Scientist: The target is the DUF5666 domain-containing protein from Kribbella.

Target sequence: MHVQGSLTIDGVLAVPIEAYTFSVTGAVAVATGKSRIYLEDAYVVETVRAAVNTAPTGAALVVDVNRNGTTIYTDQGKRPSIASGTNTDAGDPPDVTALAAGDYLTVDVDQVGSTASGADLTVTIRVRRAG

Starting minibinder: DKYEELLKTFTENELNDLLGILSNEFPEAGAEAKKAAGPSAGTRAGKMMMIMMLLKSPKGQKHMPNFMRKRARRLAEAQRAQQ

In silico complex, binder last:
Amino acid sequence: MHVQGSLTIDGVLAVPIEAYTFSVTGAVAVATGKSRIYLEDAYVVETVRAAVNTAPTGAALVVDVNRNGTTIYTDQGKRPSIASGTNTDAGDPPDVTALAAGDYLTVDVDQVGSTASGADLTVTIRVRRAG
Amino acid sequence: DKYEELLKTFTENELNDLLGILSNEFPEAGAEAKKAAGPSAGTRAGKMMMIMMLLKSPKGQKHMPNFMRKRARRLAEAQRAQQ
């Protein structure tokens, strides 16, 4: 039996949480995102987390997330930034959280470690349906 | 300057991270700071001097609240992992 839909309870609507993931296998380089994920529904971004198996050294690894080619971090200091010698950062809450059906997401790598770049990057964008 | 005492509390990795972010965002100012530090650019004192030069501008200073918030979050996560 397959059940789809939302559950509405008194005063609170519970909605599914979904995640969209971008990955780079191996050493990470500065790059503009070339892969698109198109959204089939309206969503709200809950969190964005970057993680690596091999930590950057010498400098942080910084990623950006774009909606239709425009960053969701108008304050660029909010981007996920994996500190050197560490493996993850959740970033600050984005400035743009509303996503519409038909929007597409891409991820840029804006900075990598200066001694070791970092490797095996995953960027996970957790979303909930807007309605 | 209000940042000098704060930077004394940073680890070498934290100094490198902040310097990298500021230099990547402001490449011309970063190159000028590196030139001013000269042979000292790789030392702790030289890195602190370069960061201080980059933070003289209001645009540079706007990075500090974001950097400090992420630093605090990272330190809190590390503290919980020791429990």
């Amino acid at each position: 039996m397959h059940v789809q839909g939302s559950l509405t309870i008194d005063g609170v609507l519970a909605v599914p949480i979904e995640a969209y993931t971008f990955s780079v296998t191996g050493a990470v380089a500065v790059a503009t995102g070339k892969s698109r994920i198109y959204l089939e529904d309206a969503y709200v971004v809950e969190t964005v987390r970057a993680a690596v198996n091999t930590a950057p050294t010498g400098a942080a690894l910084v990623v950006d997330v774009n909606r239709n080619g425009t960053t969701i971090y108008t304050d660029q200091g909010k981007r996920p930034s994996i500190a050197s010698g560490t493996n993850t950062d959740a970033g600050d809450p984005p400035d743009v959280t509303a996503l519409a059906a038909g929007d597409y997401l891409t991820v840029d790598v804006d900075q990598v470690g200066s001694t070791a770049s970092g490797a095996d990057l995953t960027v996970t964008i957790r979303v909930r349906r807007a309605g | 300057d209000k940042y000098e005492e704060l930077l004394k509390t940073f680890t070498e990795n934290e100094l490198n991270d902040l310097l990298g972010i500021l230099s990547n965002e402001f490449p011309e100012a970063g190159a000028e700071a590196k030139k001013a530090a000269g042979p000292s650019a790789g030392t702790r004192a030289g890195k602190m001097m370069m960061i201080m030069m980059l933070l003289k501008s209001p645009k540079g200073q706007k990075h500090m609240p974001n950097f400090m918030r992420k630093r605090a979050r990272r330190l809190a996560e590390a503290q919980r992992a020791q429990q």

Colleague: All structures and outcomes here are computed predictions, and none has been measured.

Scientist: What happens with R73H and R74T together?

Colleague: Predicted affinity falls. In the binder's fifth helix, R73 forms salt bridges with target D89 and D92, while R74 rests against target A83. The mutant has no reliable docked pose. Losing positive charge beside those aspartates may matter, but the two edits cannot be separated here.

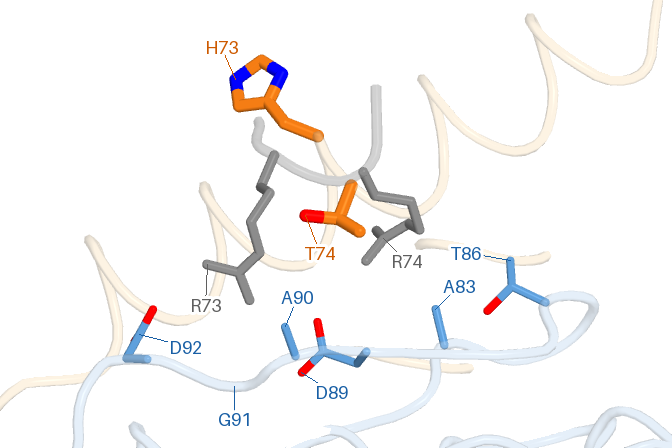
R73H and R74T overlaid on the earlier pose near target A83, D89 and D92, with old side chains gray, new ones orange and target residues blue. In every panel, a dashed line is a polar contact in that particular model; only those that persist from model to model count as bonds in the text.

Scientist: And R73D alone?

Colleague: It also scores below the running best, still the starting design, and its placement is uncertain. Aspartate puts a negative charge where arginine pairs with target D89 and D92, probably turning attraction into repulsion.

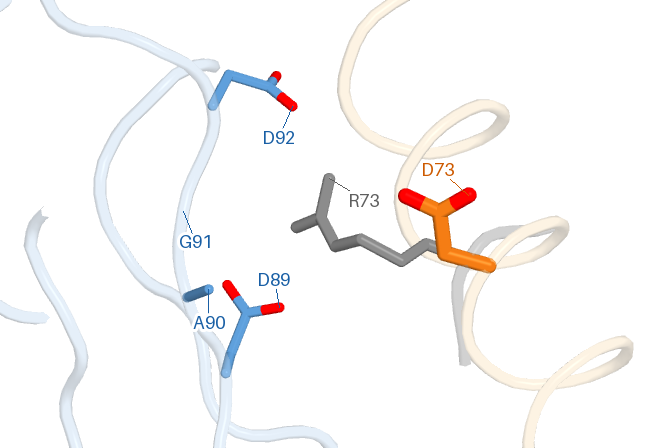
R73D overlaid on the earlier pose, beside target D89 and D92.

Scientist: What does E25Y do?

Colleague: It is predicted to impair binding. E25, in the binder's second helix, makes a salt bridge with R79 in a target loop. Tyrosine is bulkier and uncharged, so the lost pairing is a likely cause, though no dependable pose emerges.

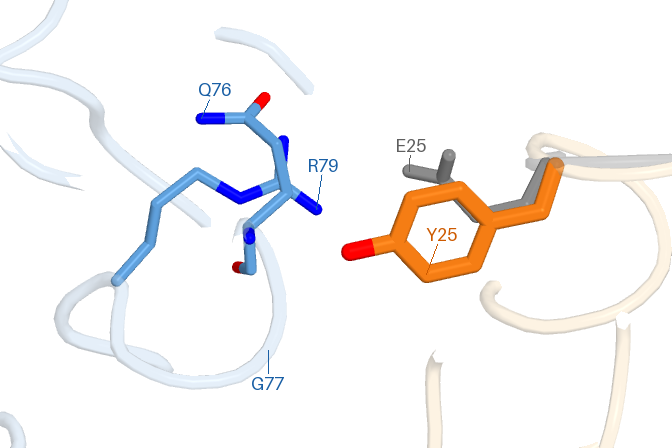
E25Y overlaid on the earlier pose, near target Q76, G77 and R79.

Scientist: How does H63F fare?

Colleague: Predicted affinity rises sharply. Histidine at this fifth-helix position has no lasting contact with the target, whereas phenylalanine lies against target Q76 and G77. Glycine has no side chain, so it plausibly leaves room for a flat, nonpolar ring to settle on the backbone. This mutant becomes the running best.

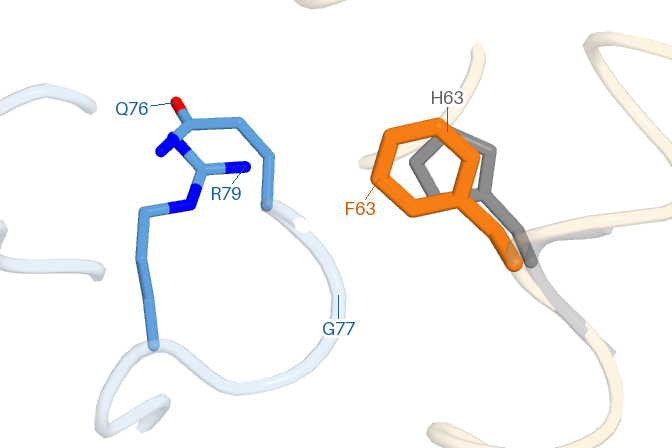
H63F with target Q76, G77 and R79.

Scientist: What about K62N, next door?

Colleague: Predicted binding is essentially unchanged. Neither lysine nor asparagine holds a contact with the target from here, so the edit is not kept.

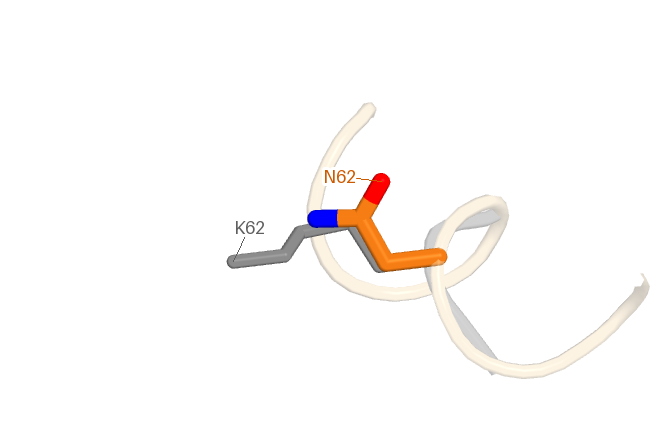
K62N, with no target residue close enough to be drawn.

Scientist: And K62N combined with P65A?

Colleague: The pair is predicted to improve binding. Binder N62 now forms a hydrogen bond with target D75, although position 65 makes no stable contact as either proline or alanine. Proline constrains a helical backbone, so replacing it may let N62 reach its partner. P65A is not tested alone, so it could also help independently. Both edits join H63F in the running best.

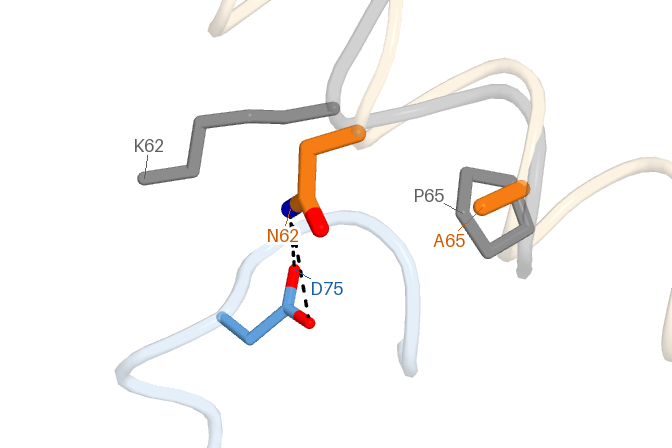
K62N and P65A with target D75.

Scientist: What follows from K70E?

Colleague: Predicted affinity drops steeply. Binder K70 donates hydrogen bonds to the backbone of target G77 and R79 and leans on K78. Glutamate cannot donate to backbone carbonyls and would probably be repelled by them. The mutant cannot be placed with confidence.

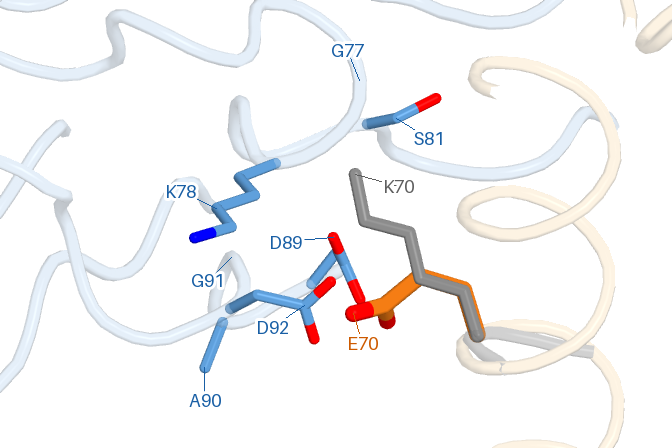
K70E overlaid on the earlier pose, near target G77, K78 and D89.

Scientist: Does M64F change anything?

Colleague: It scores about level with the running best and is set aside. Although it neighbors binder F63, position 64 has no consistent target contact with either side chain, so this ring apparently finds nothing to rest on.

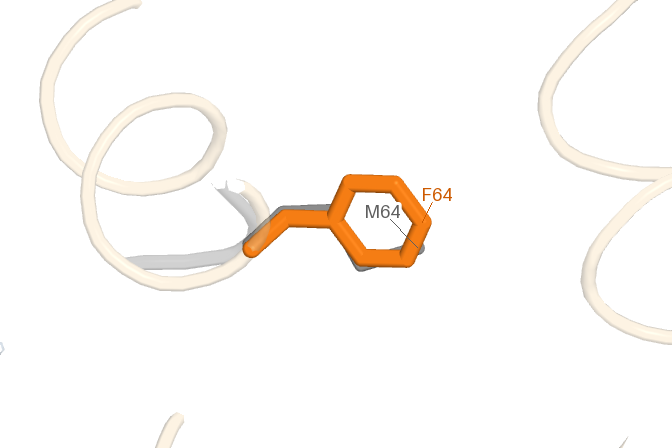
M64F, with no target residue near enough to show.

Scientist: How about D17W with I21N, in the second helix?

Colleague: That mutant is predicted to bind far worse. Binder D17 nestles against target A60, A83 and S84, hydrogen bonding to the backbone of A60 and S84 and to the S84 side chain. Binder I21 only grazes target A60, V62, S81 and Q111. Tryptophan seems a poor fit for that close polar network, but with two edits and no trustworthy pose, the cause stays open.

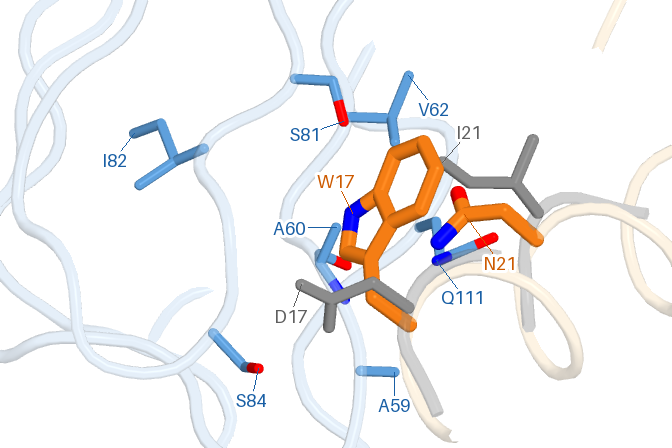
D17W and I21N overlaid on the earlier pose, near target A60, V62, S81, S84 and Q111.

Scientist: What if N66S accompanies K70E?

Colleague: The combination scores far below the running best, and its docking is unresolved. Binder N66 hydrogen bonds to target D75 and touches G77, which the shorter serine may not reach. However, K70E already causes a large predicted loss alone, so this says little about N66S.

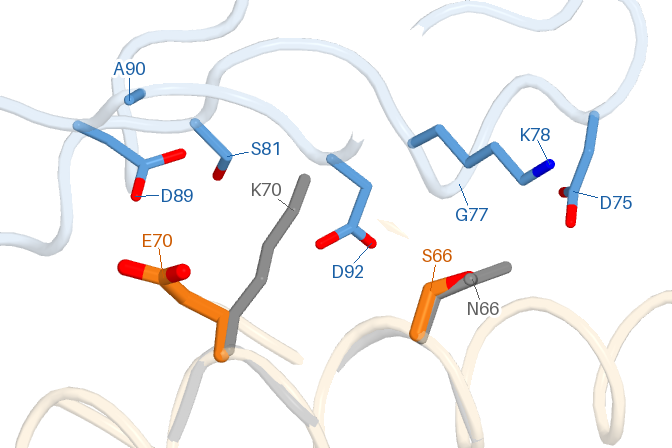
K70E and N66S overlaid on the earlier pose, near target D75, G77 and K78.

Scientist: Where does F63R land?

Colleague: It is predicted to impair binding severely. Arginine still lies against target Q76 and G77 and even gains a salt bridge with D75, but it brings positive charge close to target R79. Elsewhere, binder N24 loses its hydrogen bond to the target D110 backbone. With histidine also inferior here, the site appears to prefer a nonpolar ring.

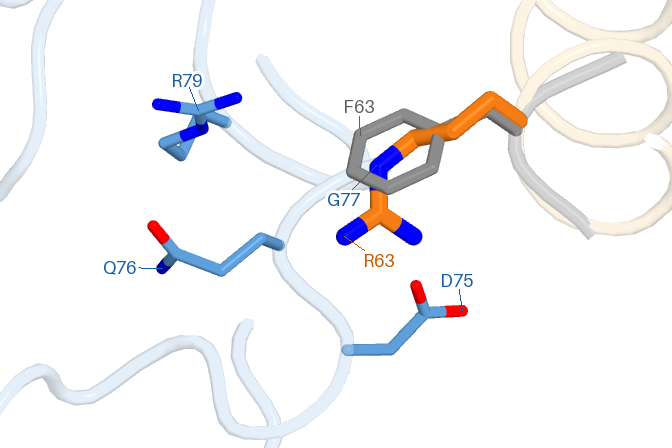
F63R with target D75, Q76, G77 and R79.

Scientist: What does R73H do by itself on the running best?

Colleague: Predicted affinity falls. Binder R73 bridges to target D89 and D92 and, in this design, hydrogen bonds to the A90 backbone. The shorter, mostly neutral histidine keeps none of that. Binder K70 shifts too, gaining a salt bridge with target D89 and trading its backbone hydrogen bond at G77 for one at K78, while binder N24 lets go of D110. The rearrangement apparently cannot replace arginine's reach and charge.

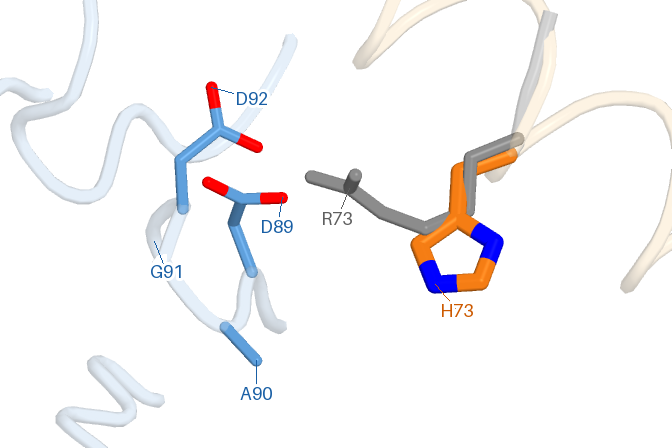
R73H beside target D89, A90 and D92.

Scientist: And R74Y?

Colleague: This mutant is predicted to bind much worse. Binder R74 rests on target A83, and tyrosine makes no persistent contact in its place. A rigid ring may not follow the same path as a flexible chain, though that modest contact hardly explains so large a drop.

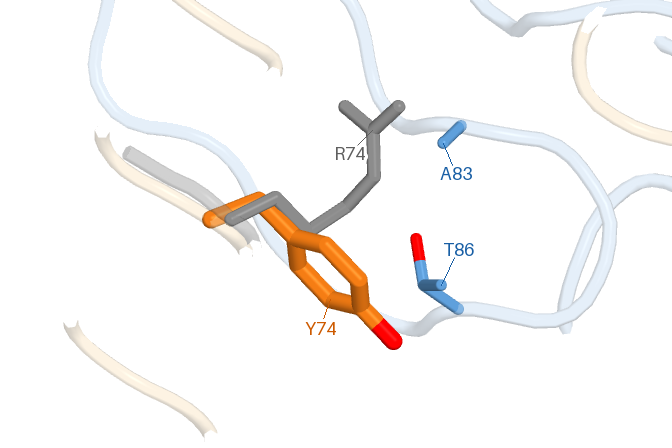
R74Y with target A83 and T86.

Scientist: What comes of N62D?

Colleague: Predicted affinity falls a long way. Binder N62 hydrogen bonds to target D75, and aspartate loses that contact. The shapes are similar, but a donor amide becomes a carboxylate, which D75 would be expected to repel.

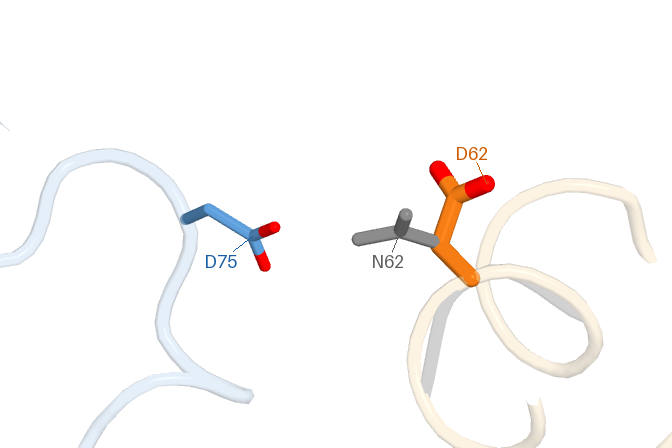
N62D with target D75.

Scientist: How does R74H compare?

Colleague: It scores below the running best, by less than R74Y does. Histidine gives up the contact with target A83 and forms a hydrogen bond to D89, while binder K70 comes away from target K78. The new bond may partly compensate, but neither ring reproduces arginine's fit.

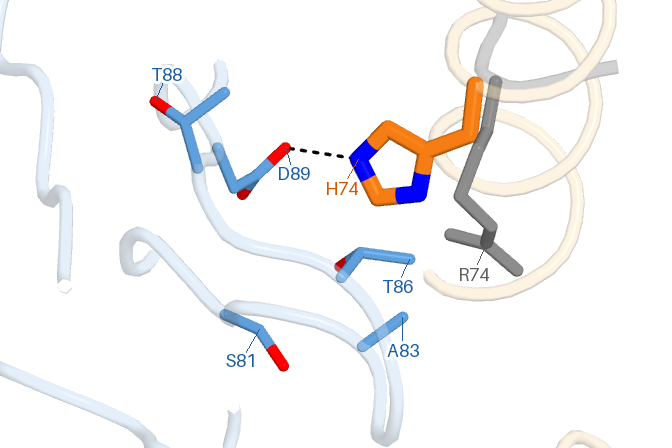
R74H near target S81, A83, T86 and D89.

Scientist: What about K70S?

Colleague: It is predicted to impair binding greatly, and no convincing pose is found. Serine is probably too short to reach the backbone of target G77 and R79 or to lie along K78. Since it is neutral, the loss with glutamate seems to reflect more than repulsion: lysine itself contributes.

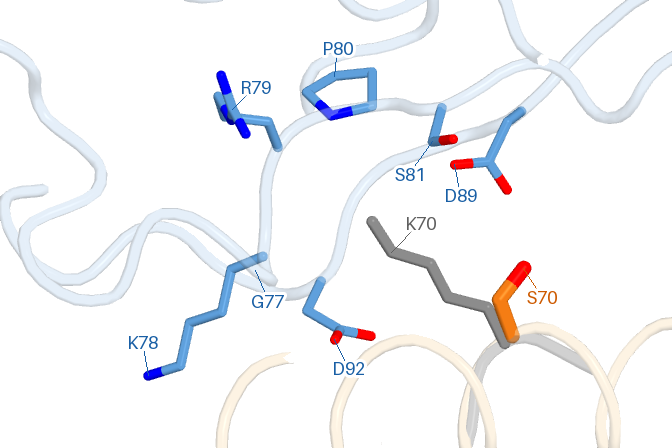
K70S overlaid on the earlier pose, near target G77, K78 and R79.

Scientist: And N24T?

Colleague: The mutant is predicted to bind worse. N24, in the binder's second helix, hydrogen bonds to the backbone of target D110. Threonine bonds to Q111 instead, and binder K70 loses its contact with target K78. The shorter, branched side chain seems to make a poorer connection, perhaps shifting the binder.

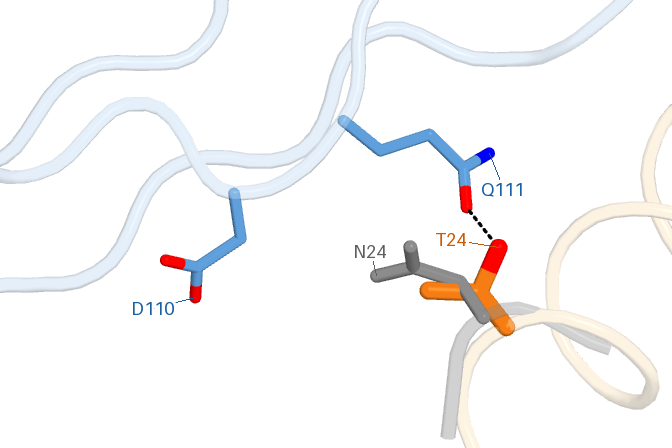
N24T with target D110 and Q111.

Scientist: Which design is best overall?

Colleague: The one carrying K62N, H63F and P65A. It scores far above the starting design, and its interface is predicted with confidence.

Final sequence: DKYEELLKTFTENELNDLLGILSNEFPEAGAEAKKAAGPSAGTRAGKMMMIMMLLKSPKGQNFMANFMRKRARRLAEAQRAQQ

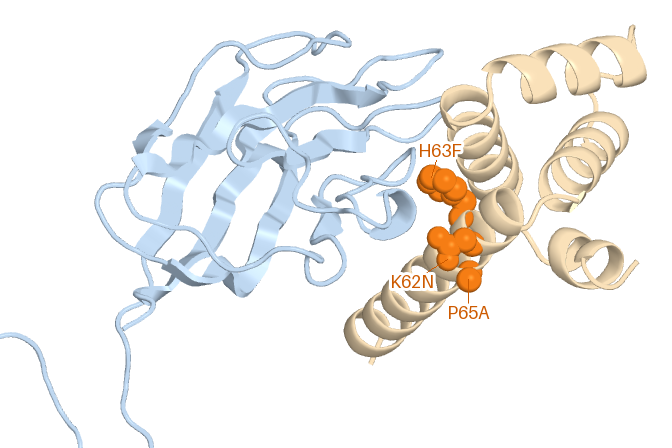
The final complex, with the target pale blue, the binder pale orange and side chains that differ from the start as orange spheres.

Scientist: So what does this target want from a binder?

Colleague: The predictions favor an interface carried by the binder's second and fifth helices. On the fifth, they favor a nonpolar ring at 63 against target Q76 and G77, and a neutral hydrogen-bond donor at 62 for target D75, with alanine replacing proline at 65. Long, positive side chains suit the rest: lysine at 70 for the target backbone at G77 and R79, arginine at 73 for D89 and D92, and arginine at 74 against A83. Binder N66 and R69 also contact target D75 and D92 respectively, though neither is tested alone.

On the second helix, they favor glutamate at 25 for target R79 and asparagine at 24 for the D110 backbone. Binder D17 looks worth keeping for its hydrogen bonds to target A60 and S84, although its only replacement comes with another edit.

They argue against negative charge at binder positions 62, 70 and 73, positive charge at 63, shorter side chains at 70 and 73, and rings at 25 and 74. A new hydrogen bond or salt bridge does not guarantee better predicted binding, especially when existing contacts are lost along the way.